# Designing a minibinder against dihydroneopterin aldolase

The target is 7,8-dihydroneopterin aldolase, a folate-pathway enzyme, from Verrucomicrobiota. The site comprises an exposed strand and its neighboring helices and loops.

Target sequence: MASLRRSISRKFRAVIERIHIEQLKVQAHVGVPADERSQPQRLTLNLTFWPRSSPQQDELAGTVNYSAVARTARETVSRHHYKLIETIGEEVAAALLQQFAINKVEVEVRKFVLPDSDYVSVTAVREAS

Starting binder, 89 residues: EAAIAAAFYARFGVRPDFDYDARRFRPVPADDDGFDWEYAYRARDRDGRYYLLFYGERNGIKFYRMYEVESDNEDDAEEAFDRFARRAQ

The binder's fourth strand pairs with the target's strand through backbone hydrogen bonds from Val15 to Glu22. Binder helix 1 lies against target Arg18 and His20, and helix 2 meets target Phe12 and Leu60. All structures and all gains, losses and ties are computed rather than measured. Each trial modifies the current lead, initially the starting binder.

1. There is reason to expect that Lys62→Val + Tyr64→Ser weakens binding. In the current lead, these fourth-strand residues form backbone hydrogen bonds with target Glu22 and His20, respectively, and the tyrosine also rests against His20. The variant cannot be placed reliably on the target, so its contacts offer no explanation.

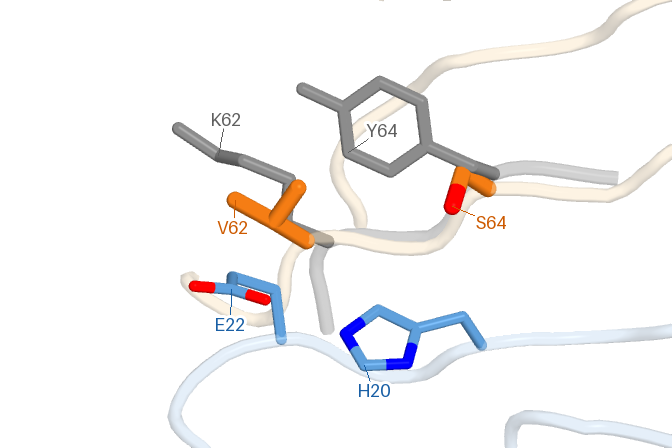
Lys62→Val + Tyr64→Ser near target His20 and Glu22, with old side chains gray, new ones orange and target residues blue. In every panel, a dashed line is a polar contact in that particular model; the text follows the consensus of the predictions, so the two can differ.

2. The binder with Tyr67→Ile is predicted to outbind the current lead. This fourth-strand position gives up contact with target Ala14 and a hydrogen bond to Glu17, and meets Val15 instead. Binder Arg65 gains a salt bridge to Glu17 and a hydrogen bond to the target's Leu60 backbone. Isoleucine suits strands, and its smaller size may give the arginine room. The replacement is kept.

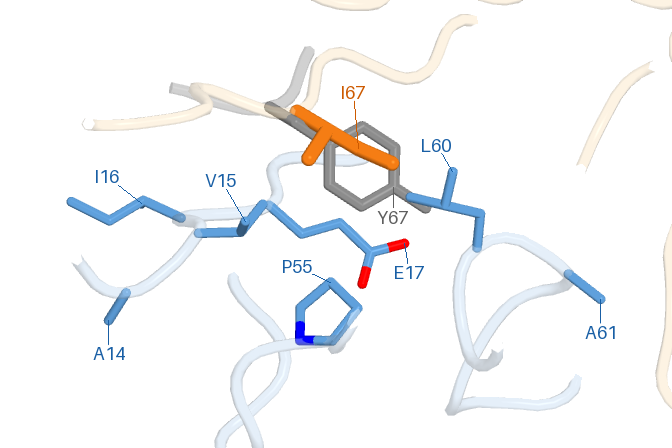
Tyr67→Ile among target Ala14, Val15, Glu17 and Leu60.

3. For the Glu70→Asp variant, predicted affinity holds steady. The loop glutamate only grazes target Arg13 and Ala14, while the shorter aspartate lies against Val15. The charge is conserved, and the new contact apparently adds little. The lead is unchanged.

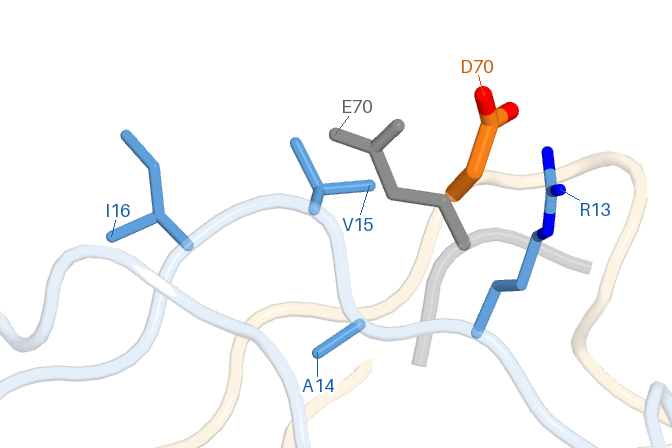
Glu70→Asp beside target Arg13, Ala14 and Val15.

4. Arg65→Tyr + Arg83→Leu is expected to weaken binding. On the fourth strand, tyrosine still reaches target Glu17 and Ile19, but loses arginine's salt bridge to Glu17 and its hydrogen bonds to Leu60 and Tyr66. Position 83, in helix 2, has no stable contact in either form. The binder shifts, and its Leu52 and Phe84 leave target Leu60. The lost polar network is a plausible cause, though neither replacement is tested alone.

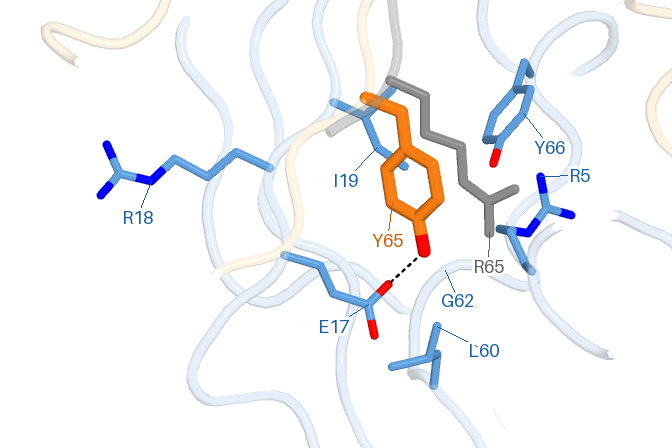
Arg65→Tyr with target Glu17, Ile19, Leu60 and Tyr66.

5. The binder with Asp36→Pro + Asn73→Pro outbinds the current lead in the prediction. Neither original loop residue holds a stable contact, whereas Pro36 rests on target Tyr66 and Pro73 brushes Lys11. The binder repositions: its Asp76 forms a salt bridge with target Lys11 and its Asp33 a hydrogen bond to Ser67, although contacts with Leu60 are lost. Proline restricts backbone motion and may steady these loops. Both replacements are carried forward.

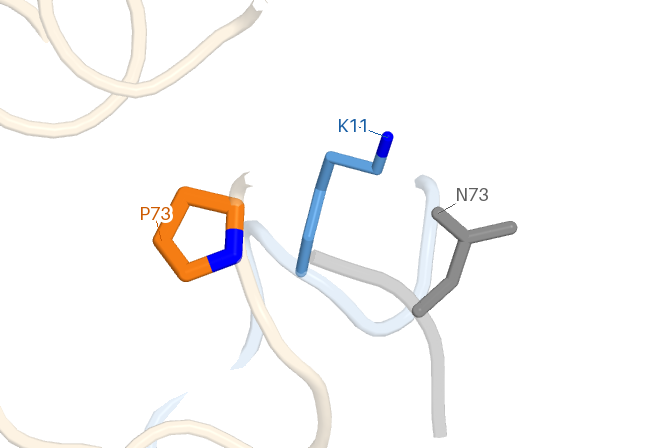
Asn73→Pro near target Lys11, with the old binder superimposed on the new pose.

6. For the Ala80→Leu variant, computed affinity is about the same. The larger side chain on helix 2 keeps contact with target Phe12 and also reaches Lys11, but binder Asp76 and Phe84 lose touch with that ring. Added bulk seems to trade one contact for another, and the lead retains alanine.

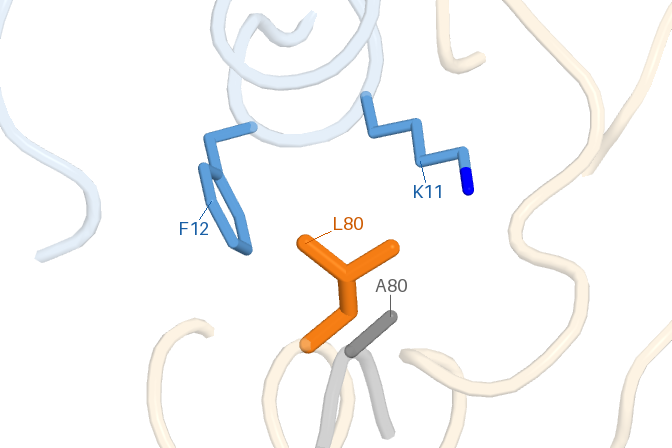
Ala80→Leu beside target Lys11 and Phe12.

7. There is reason to expect that Ile61→Val + Tyr64→Gln makes binding neither stronger nor weaker. Both lie on the fourth strand. Valine preserves the hydrophobic contact with target Leu24, and glutamine keeps the backbone hydrogen bond to His20 while losing tyrosine's side-chain contact. An aromatic ring at binder position 64 therefore appears dispensable. The lead stands.

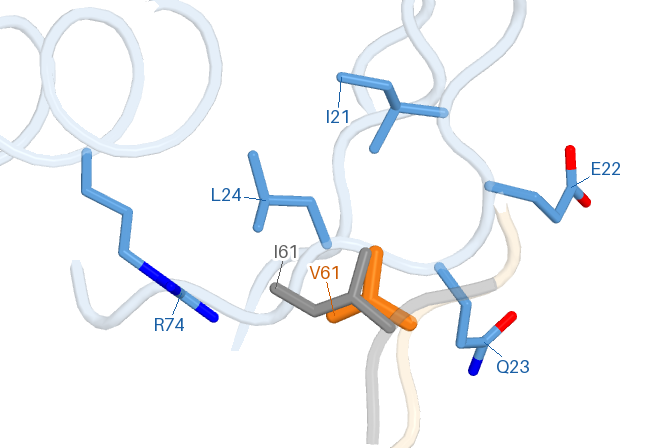
Ile61→Val near target Ile21, Glu22 and Leu24.

8. The binder with Tyr64→Trp + Glu79→Arg is predicted to match the current lead. Tryptophan preserves both kinds of contact with target His20 and adds a hydrogen bond to Glu22. In helix 2, arginine lies against target Phe12 as glutamate does, suggesting that the aliphatic stem matters more than the charge. Neither is adopted.

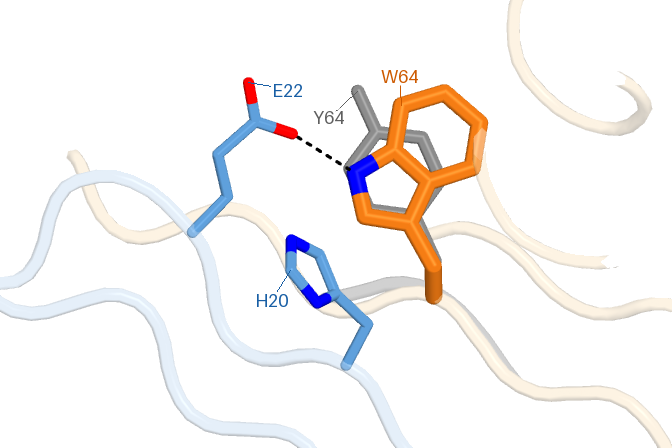
Tyr64→Trp beside target His20 and Glu22.

9. For the Lys62→Gln + Val69→Asp variant, predicted affinity declines sharply. Glutamine keeps the backbone hydrogen bond to target Glu22. At the far end of the fourth strand, valine lightly touches target Lys11, Arg13 and Val15, whereas aspartate has no stable partner. The binder shifts, its Ile67 leaves target Ala14, and its Glu68 loses backbone pairing with Val15.

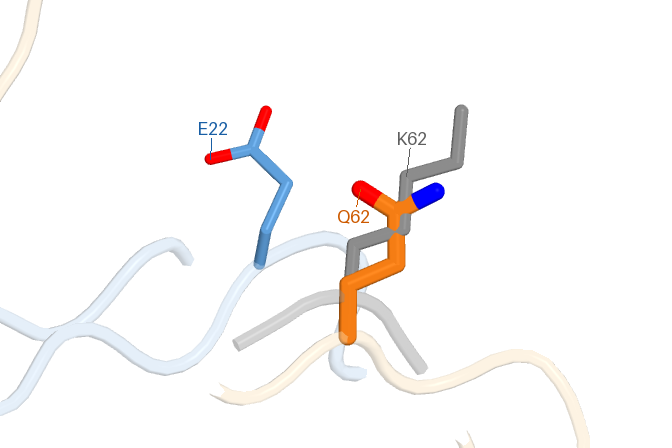
Lys62→Gln beside target Glu22.

10. Val69→Asp alone is expected to make binding much weaker, so it suffices to account for the preceding loss. Again aspartate finds no partner, the binder moves, and the contacts with target Ala14 and Val15 are disrupted. Valine favors strand structure, while aspartate does so poorly and is costly to bury. Despite its slight contact, Val69 probably holds this end of the strand in position.

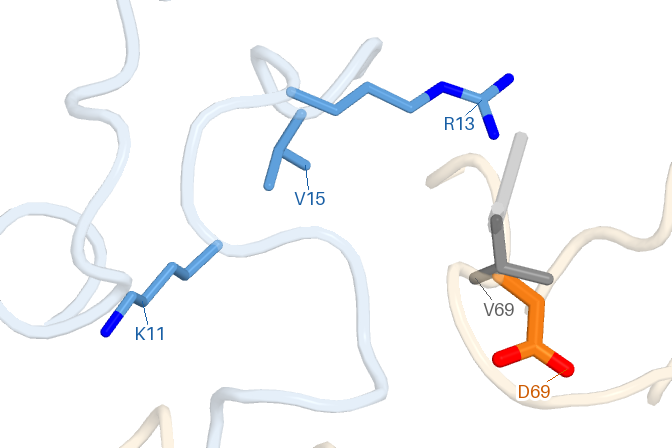
Val69→Asp near target Lys11, Arg13 and Val15.

11. The binder with Phe12→Leu + Arg87→Leu is predicted to underperform the current lead. In helix 1, phenylalanine lies against target Arg18 and His20, but leucine reaches only Arg18. In helix 2, Leu87 meets target Leu60 where arginine skims Gly62 and Thr63, and binder Phe84 leaves Ala61. Losing the broad aromatic face may matter, but the two effects cannot be separated.

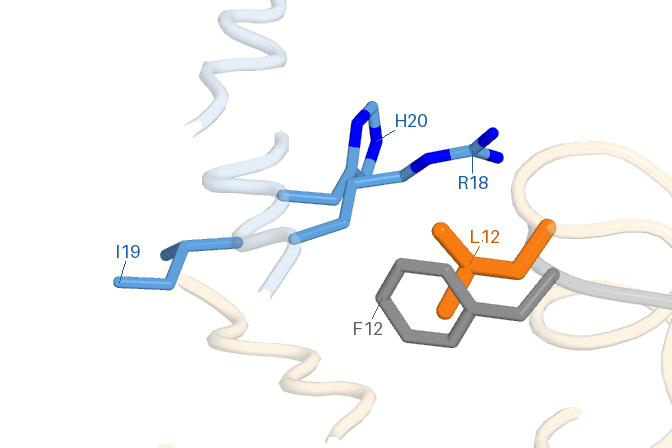
Binder Phe12→Leu beside target Arg18, Ile19 and His20.

12. For the Glu70→Lys variant, modelled affinity holds steady. In the current lead, this loop glutamate forms a salt bridge with target Arg10. Lysine loses it and brings a positive charge close to Arg13, yet keeps the backbone hydrogen bond to Arg13 and the contact with Val15. Charge seems to count for little here, perhaps because water screens it. Glutamate stays.

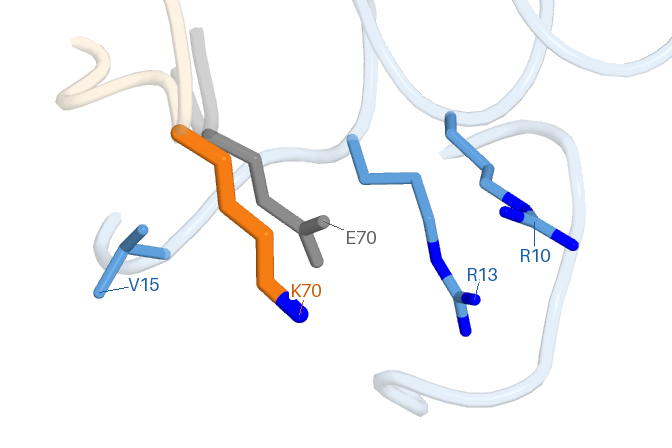
Glu70→Lys with target Arg10, Arg13 and Val15.

13. There is reason to expect that Arg58→Leu + Met66→Ser strengthens binding. On the third strand, leucine grazes target Ser67, where arginine has no stable contact. On the fourth, serine keeps the backbone hydrogen bond to target Arg18 but gives up methionine's side-chain contact. Binder Phe35 takes over from Pro36 against target Tyr66, while contacts with Ser67 through binder Asp33 and with Ala61 through binder Phe84 disappear. These exchanges do not clearly explain the gain. The pair joins the lead.

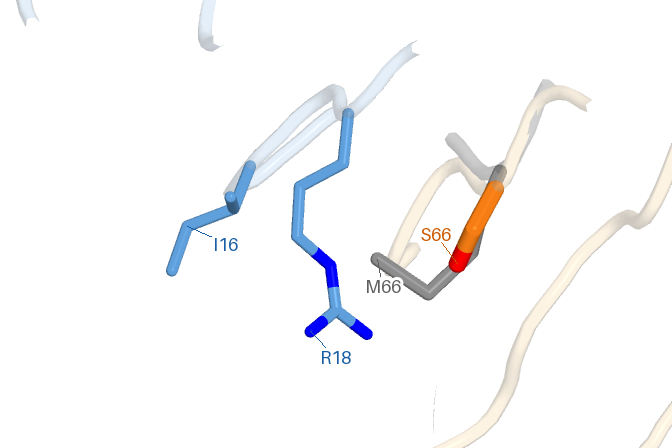
Met66→Ser beside target Ile16 and Arg18.

14. The binder with Phe84→Glu is predicted to underperform the current lead. The helix 2 phenylalanine lies against target Phe12 and Ala14, whereas glutamate only brushes Ser7. The binder shifts, its Glu79 and Ala80 leave target Phe12, and its Asp76 loses the salt bridge to Lys11. A carboxylate is a poor partner for this nonpolar patch, and the ring probably anchors the helix.

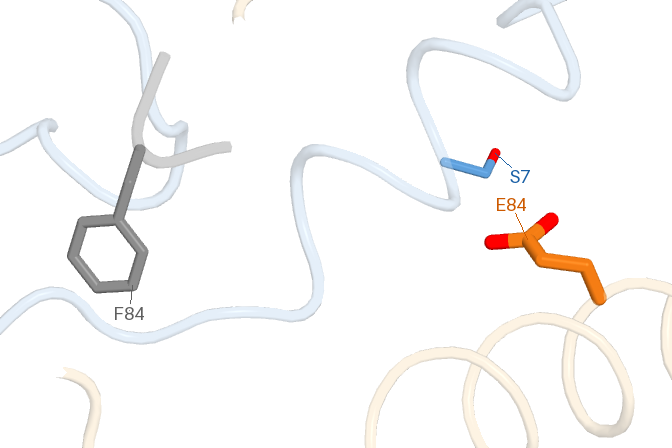
Phe84→Glu near target Ser7, with the old binder superimposed on the new pose.

15. For the Phe63→Ile + Phe84→Glu variant, predicted affinity declines. Isoleucine preserves the fourth strand's contacts with target Ile21 and Tyr66, but Glu84 has no stable partner. The binder again moves and loses the salt bridge to target Lys11, and new contacts with Leu60 do not compensate. Since Phe84→Glu is unfavorable alone, this says little against Ile63.

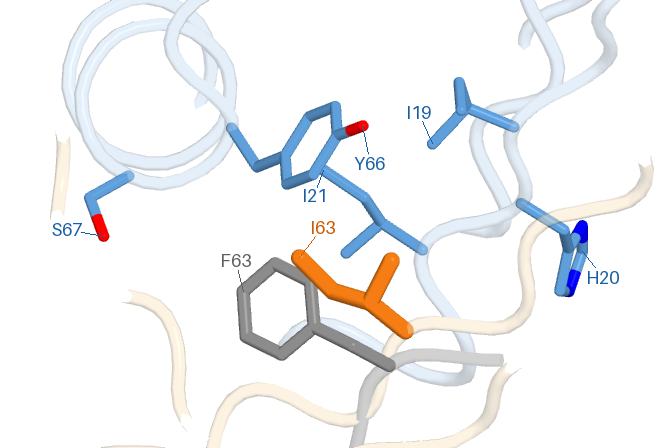
Phe63→Ile among target Ile19, Ile21 and Tyr66.

16. Trp37→Lys + Arg87→Ile is expected to weaken binding. The loop tryptophan rests on target Tyr66 and the helix 2 arginine on Ala61, and neither new residue maintains a contact. Binder Phe35 also leaves Tyr66, and Phe63 leaves Ile21. Disruption of the aromatic cluster is a plausible cause, but position 87 may contribute, as both variants replacing its arginine fare worse.

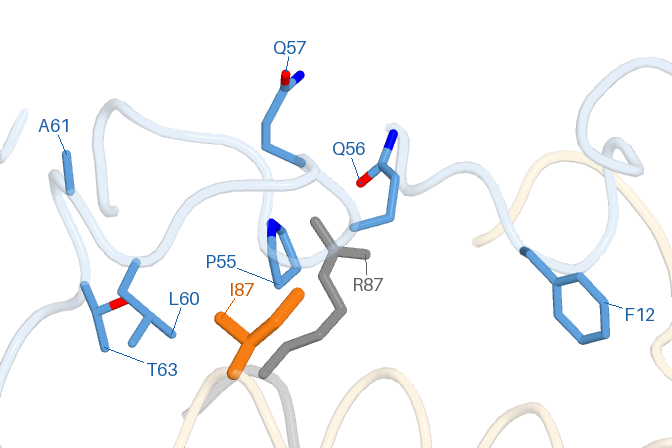
Arg87→Ile near target Leu60, Ala61 and Thr63.

The best design is that of trial 13, combining Tyr67→Ile + Asp36→Pro + Asn73→Pro + Arg58→Leu + Met66→Ser. It is predicted to bind far better than the starting binder, with a confidently modelled interface.

Final binder: EAAIAAAFYARFGVRPDFDYDARRFRPVPADDDGFPWEYAYRARDRDGRYYLLFYGELNGIKFYRSIEVESDPEDDAEEAFDRFARRAQ

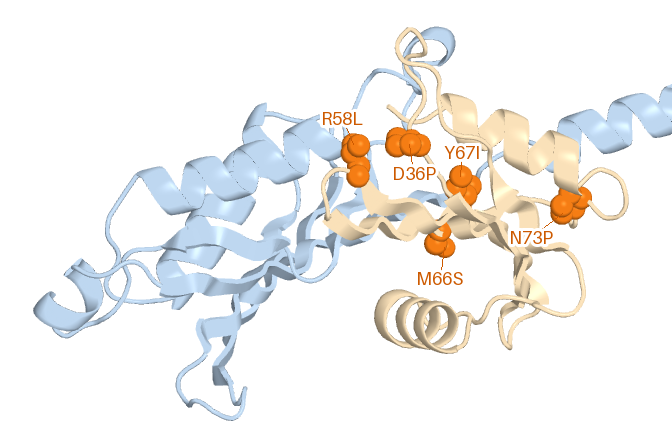
The final complex, with the target pale blue, the binder pale orange and side chains that differ from the start as orange spheres.

The predictions favor a binder whose strand pairs with the target backbone from Val15 to Glu22. Along that strand, they favor the β-branched residues isoleucine at binder position 67 and valine at 69, with Arg65 available to pair with target Glu17. Around it, they favor aromatic side chains: binder Phe84 against target Phe12 and Ala14 and, on less direct evidence, binder Phe12 against target Arg18 and His20, and binder Phe35, Trp37 and Phe63 around target Tyr66. The two loop prolines are favored as a pair, as are Leu58 and Ser66.

Binder positions 61, 64, 70, 79 and 80 tolerate some variation without predicted gain, although Val62 with Ser64 is unfavorable. The clearest things to avoid are acidic side chains at binder positions 69 and 84, which in the models dislodge contacts well beyond their own.